# Interface variants of a helical minibinder against a Bacillales DUF4936 protein

## The starting interface

The starting design was a 65-residue minibinder that laid two helices against a DUF4936 family protein from Bacillales. All structures and binding effects described here were computed, not measured.

Target sequence: MLTVFIEYKLDTEKRSHALRLLTSMAGRMEAMGAHQYRLMEGLDQPGLFVETFEVETVQIYEEIKANRLADQDFCDCISGGAAKLHVWAFRPA

Starting design: STEEEFERLFAEFVRLFGLELGAEIEHARTGSPEAARLVREYLAQRAAVQQQLLEVLAQMDREAQ

Co-folded model of the target and the binder:
């Protein structure tokens, strides 16, 4: 089981659009094989978000990563665009 | 406004994710039946807030037509 983190900062002007998309993101990720999806916003950094969830395989992680980087509608809401959508996976220590 | 209501509900949605995570950690640490109950309760509350968010989004879309 791998833990995935997705971190980005929203463009202030596109926050409302991004939040509309985020309302359904848990279901999208779970349909792709994510478990225990969690969404968090920075306590002292409005617009900084972290999504975290677990996946069974590296292949599921790579598919989700590719799907998220290709999601132009969502990535256009990120300050700095897709290049600033940070996605990584961790093994249990 | 409906936008203000959306923002308020979204903040509650995020808060409930945090409460659910906290209860999950406590349950994993202790095996407490109360912590397990809280996980289920927060998940149910989060699902209800999600439905409210979807309803507000539909209203905002109708108002913007």
């Amino acid at each position: 089981m791998l833990t995935v983190f997705i971190e980005y900062k929203l463009d202030t002007e596109k926050r409302s659009h991004a939040l509309r998309l985020l309302t359904s993101m848990a279901g999208r990720m779970e349909a792709m094989g994510a478990h225990q999806y969690r969404l968090m916003e920075g306590l002292d950094q409005p617009g900084l978000f972290v999504e975290t969830f677990e996946v069974e395989t590296v292949q599921i992680y790579e598919e989700i990563k590719a799907n998220r980087l290709a999601d132009q509608d969502f990535c256009d809401c990120i300050s700095g665009g897709a290049a600033k959508l940070h996605v990584w996976a961790f093994r249990p220590a | 406004s409906t936008e203000e209501e959306f923002e308020r509900l979204f903040a509650e949605f995020v808060r409930l994710f945090g409460l659910e995570l906290g209860a999950e950690i406590e349950h994993a640490r202790t095996g407490s039946p109360e912590a397990a109950r809280l996980v289920r309760e927060y998940l149910a509350q989060r699902a209800a807030v999600q439905q409210q968010l979807l309803e507000v989004l539909a209203q905002m879309d109708r108002e913007a037509q």

On binder helix 1, F6 rested against target L19 and R20, E7 formed a salt bridge with target R15, and F10 sat among target L19, L22, L39 and F49. Binder V14, F17 and L21 covered the target's Y37–M40 stretch, mostly strand, where binder E24 paired with R38. On binder helix 2, L53, L54 and L57 gathered around target T23, Q50 hydrogen-bonded to its backbone, and D61 paired with target R20.

Each candidate was made from, and compared with, the best design up to that point, termed the baseline. Mutations always refer to the binder.

## The target strand and its margins

In silico, F17M/L53I/M60I sharply lowered affinity for the target. Binder F17 had lain across target Y37, R38 and L39, while binder L53 met target T23 and binder M60 grazed target R20. The candidate could not be placed reliably. Losing the broad aromatic face may have mattered, but the mutations were not separated.

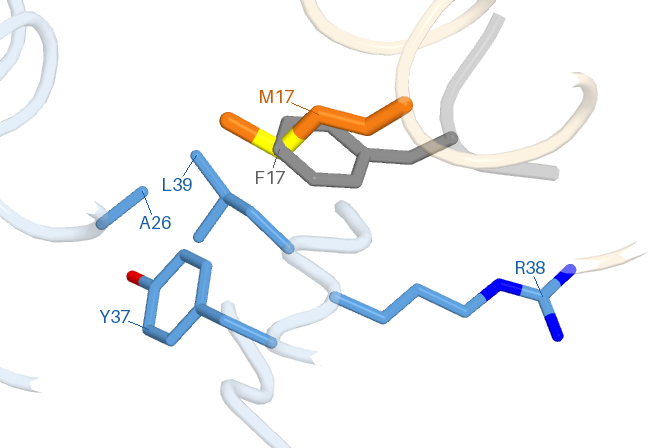
F17M beside target Y37, R38 and L39, with the old side chain gray, the new one orange and target residues blue. In every panel, a dashed line is a polar contact in that particular model; the discussion ignores those that don't recur across predictions.

Against the baseline, A28K was predicted to give a better binder. The alanine on helix 1 had made no lasting contact, whereas the lysine just reached target Q36. A long polar side chain may suit this margin of the interface. A28K was carried forward.

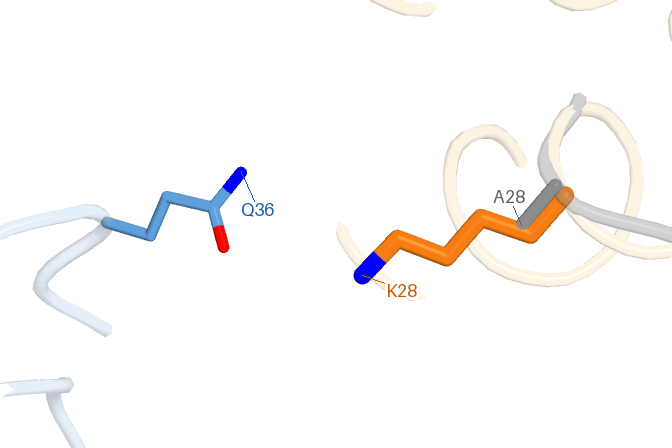
A28K beside target Q36.

As a result of E24Q, predicted affinity was lost. In this baseline the glutamate only brushed target Q36 and R38, as did the glutamine, so local contacts did not explain the decline. Farther away, binder F6 lost its packing against target R20.

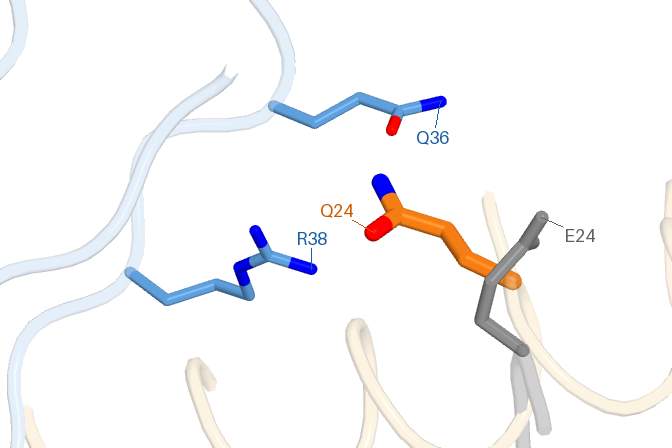
E24Q with target Q36 and R38.

## Helix 1 across the target helix and sheet

In silico, E7M greatly reduced affinity. Binder E7 had formed a salt bridge with target R15, which uncharged methionine cannot reproduce, and no dependable binding mode emerged. The charge pair probably helped locate this end of helix 1.

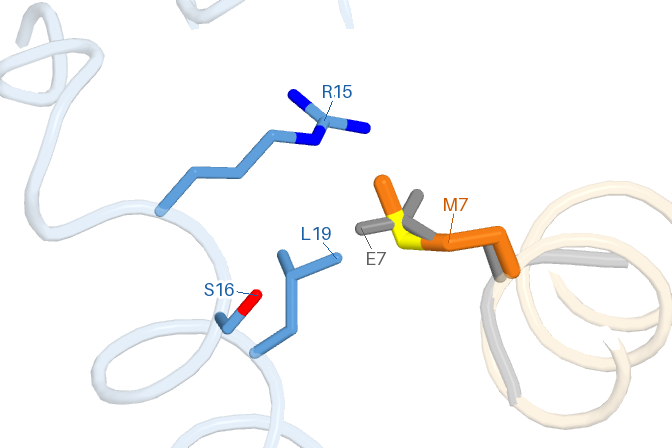
E7M overlaid on the earlier design's pose, with target R15, S16 and L19.

Relative to the baseline, F13L was predicted to make a much poorer binder. The phenylalanine had lightly touched target L22 and T23, but leucine maintained no contact, suggesting that the ring's reach mattered. A new salt bridge between binder K28 and target E54 did not compensate.

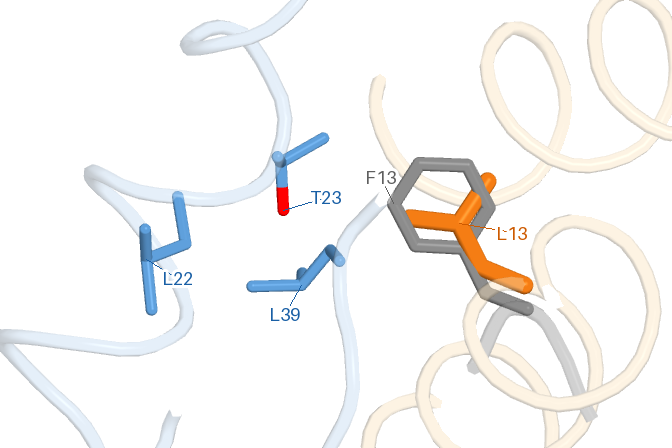
F13L with target L22, T23 and L39.

With E7N/F10W/Q50N, much of the predicted affinity was lost, and the binder's position became uncertain. The mutations removed the charge facing target R15, enlarged the ring among target L19, L22, L39 and F49, and shortened the amide side chain that had reached the backbone of target T23. Any of these could have contributed.

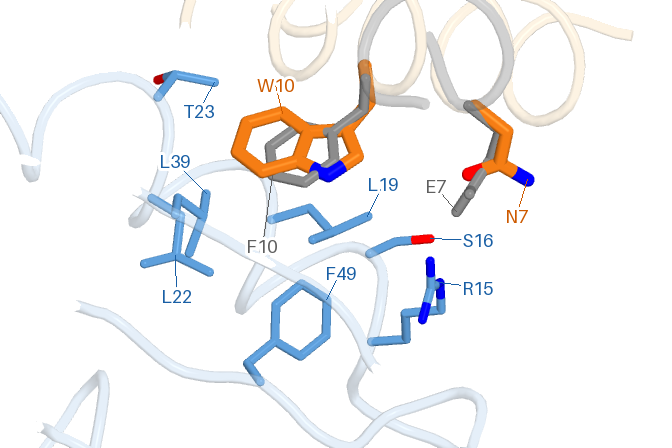
F10W and E7N with target R15, L19, L22, L39 and F49.

In silico, F13Q/F17L/K28G weakened binding severely. It removed the rings facing target L22 and T23 and target Y37–L39, along with the lysine near target Q36. Glycine also tends to destabilize helices. No trustworthy complex was obtained, and the individual effects remained unresolved.

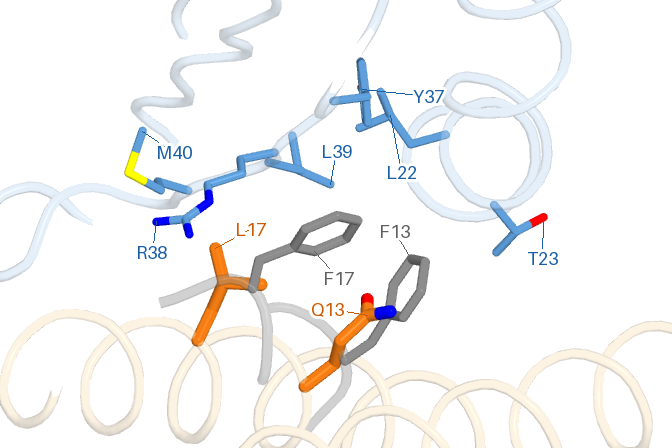
F17L and F13Q with target L22, T23, Y37, R38 and L39.

Against the baseline, F10L was expected to leave a far poorer binder. Binder F10 had bridged L19 and L22 on the target helix and L39 and F49 on its strands, whereas the candidate had no well-defined placement. Leucine is also hydrophobic, so the ring's size and shape probably mattered.

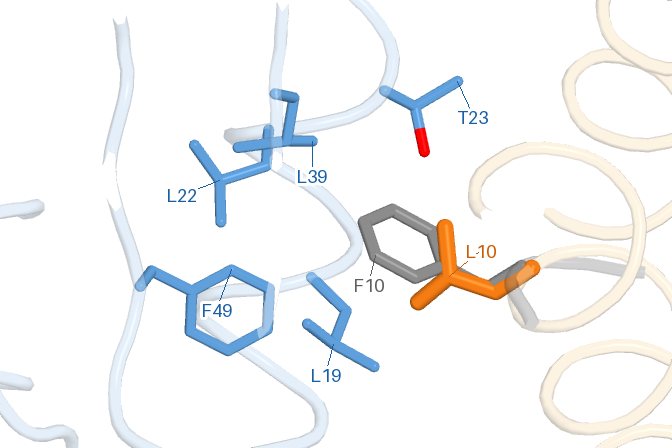
F10L overlaid on the earlier design's pose, with target L19, L22, L39 and F49.

E20Q brought a loss of computed affinity. Binder E20 had no persistent partner, and the glutamine grazed target Y37. Binder E24 settled against target Q36, but packing was lost between binder F6 and target R20 and between binder L57 and target T23. Removing the charge may have shifted how the binder sat.

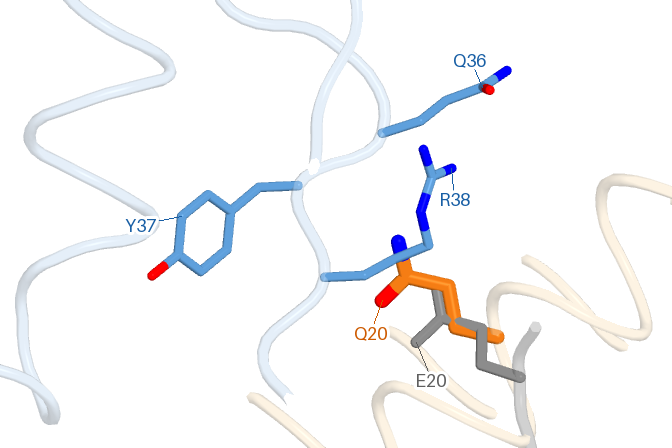
E20Q with target Q36, Y37 and R38.

## Helix 2 around target T23

In silico, L54I lowered affinity. The leucine had rested against target T23, which isoleucine only skimmed. Moving the branch closer to the backbone apparently loosened the fit at this position.

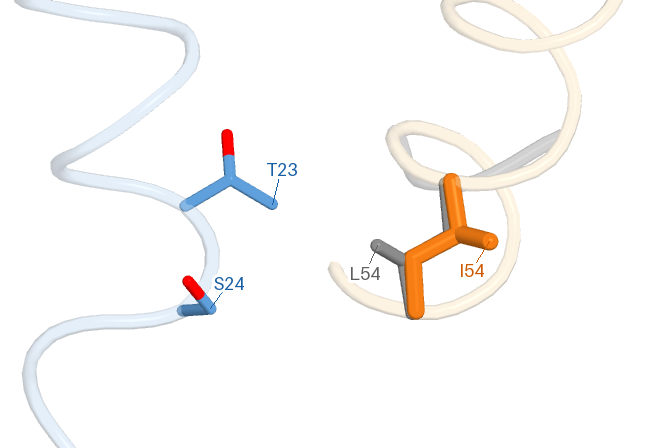
L54I with target T23 and S24.

Compared with the baseline, L57I was predicted to yield a better binder. Both side chains lay against target R20 and T23, so the contacts did not explain the gain, though a subtle difference in shape may have contributed. L57I joined A28K in the baseline.

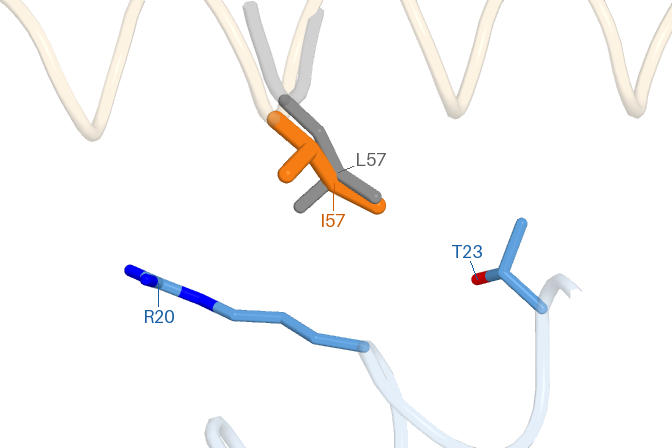
L57I with target R20 and T23.

## The aromatic face of helix 1

As a result of F10A, modelled affinity fell steeply, and the binder could not be positioned with confidence. A methyl group would leave the space among target L19, L22, L39 and F49 largely empty. As with F10L, this suggested that the site needed the bulk of phenylalanine.

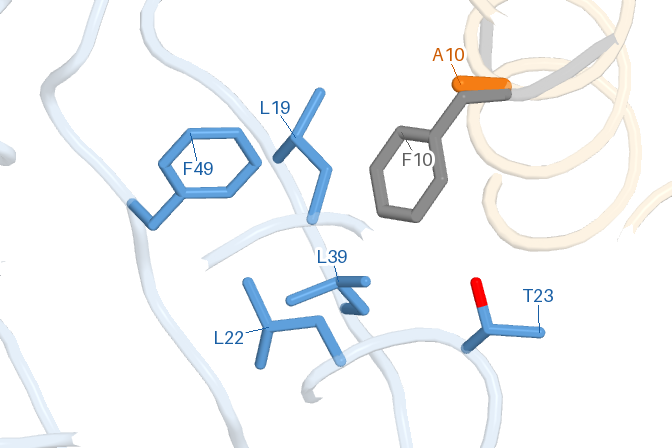
F10A overlaid on the earlier design's pose, with target L19, L22, L39 and F49.

In silico, F13K lowered affinity substantially. Lysine kept the light contact with target L22 and T23, but binder F10, L54 and I57 lost their packing against target F49, T23 and R20, respectively. The ring may have supported the seating of both helices in a way that a flexible, charged chain could not.

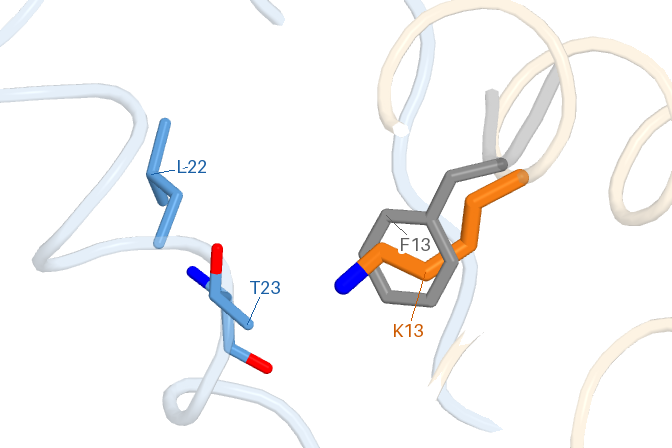
F13K with target L22 and T23.

Against the baseline, F13Y/L21F/E24S was predicted to produce a better binder. Tyrosine preserved the ring near target L22 and T23 and added glancing contacts with target A26 and L39. Binder F21 lay against target R38, as leucine had, while serine gave up the hydrogen bond that binder E24 made to target Q36 in this baseline. No mutation could be credited alone, and all three were carried forward.

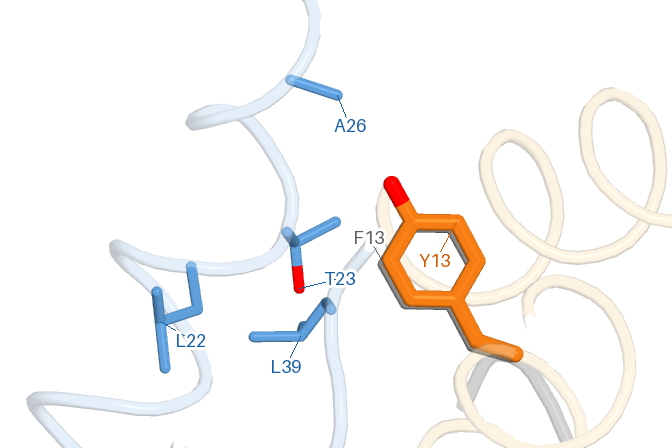
F13Y with target L22, T23, A26 and L39.

## The periphery and the target arginines

Through R46I, predicted affinity was gained. Neither residue at this helix 2 position engaged the target consistently, but binder Y13 now nestled against target L39, and binder E20 formed a salt bridge with target R38. The effect was presumably indirect, perhaps through altered charge or packing within the binder. R46I entered the baseline.

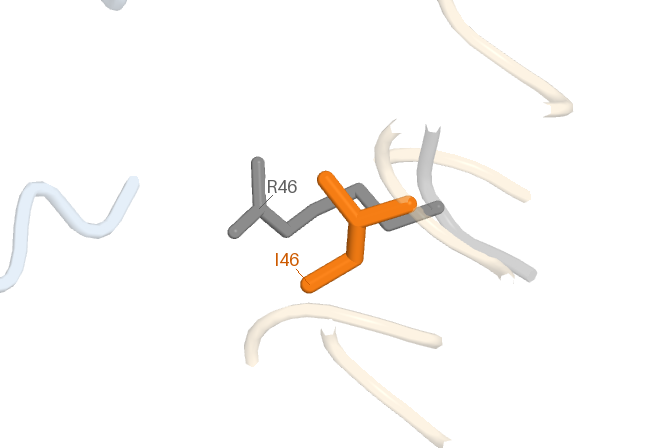
R46I, with no target residue near enough to be drawn.

In silico, F21Q/L53T/I57D reduced affinity sharply. Binder Q21 still met target R38, and binder T53 still met target T23. Binder D57 stayed against target R20, adding a salt bridge and a backbone hydrogen bond, but no longer packed against target T23. The new polar bonds apparently could not offset the combined loss of hydrophobic surface.

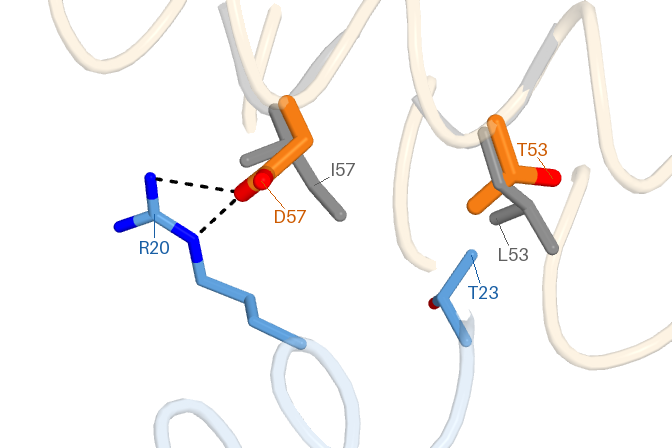
I57D and L53T with target R20 and T23.

Relative to the baseline, Y13R/F21L/K28R was predicted to leave a much poorer binder. Binder R13 exchanged tyrosine's packing against target L39 for faint contacts with target L22, T23 and A26. Binder L21 stayed on target R38, and binder R28 formed a salt bridge with target E54, which lysine had only grazed. Binder V14 and L54 loosened from target M40 and T23, respectively. The result matched earlier ring losses at position 13, although that mutation was not isolated.

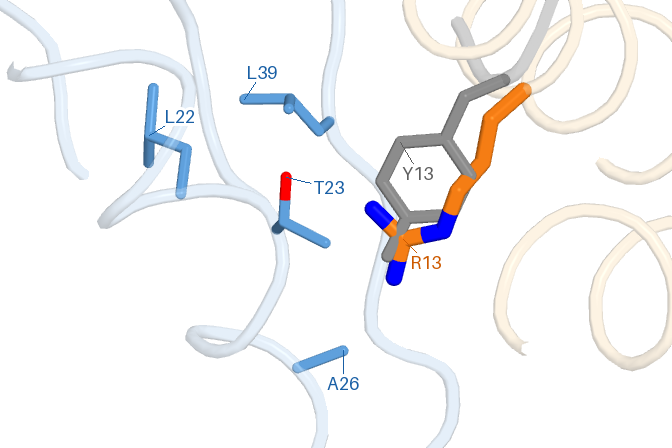
Y13R with target L22, T23, A26 and L39.

With F6I/V14M/F21N, predicted affinity dropped heavily, and no reliable bound arrangement was found. Binder F6 had covered target L19 and R20, V14 had met target L39 and M40, and F21 had lain along target R38. Removing both rings and lengthening the valine plausibly disturbed packing along helix 1, with each mutation's share unknown.

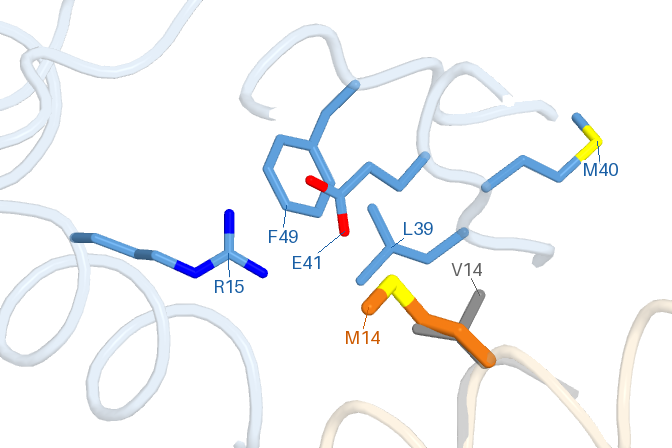
V14M with target L39, M40, E41 and F49.

## The complete interface

The best design carried F13Y/L21F/E24S/A28K/R46I/L57I and was predicted to bind far better than the starting design. Its confidently modelled interface also included a hydrogen bond from binder S24 to target R38 and packing of binder M60 against target R20.

Final design: STEEEFERLFAEYVRLFGLEFGASIEHKRTGSPEAARLVREYLAQIAAVQQQLLEVIAQMDREAQ

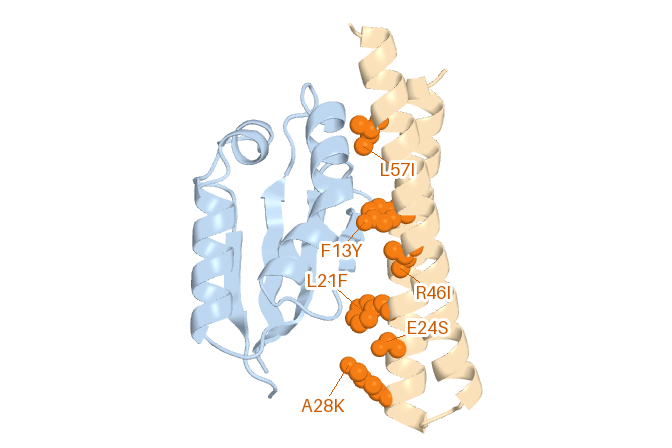
The final complex, with the target pale blue, the binder pale orange and side chains that differ from the start as orange spheres.

The predictions favored an aromatic face on binder helix 1: phenylalanine at position 10 among target L19, L22, L39 and F49, and phenylalanine or tyrosine at 13. Hydrophobic binder residues F6, V14, F17 and F21 extended this face, though they were varied only in combinations. Around target T23, the preference on helix 2 depended on position, with leucine favored at 54 and isoleucine at 57, alongside the retained Q50 and L53.

Acidic binder residues E7, E20 and D61 paired with target R15, R38 and R20, respectively, and single mutations supported keeping the first two. At the binder's periphery, lysine was favored over alanine at 28, and isoleucine over arginine at 46. The predictions argued against shrinking F10, removing the ring at 13, neutralizing E7 or E20, or trading several hydrophobic contacts for polar ones, even where a new salt bridge formed.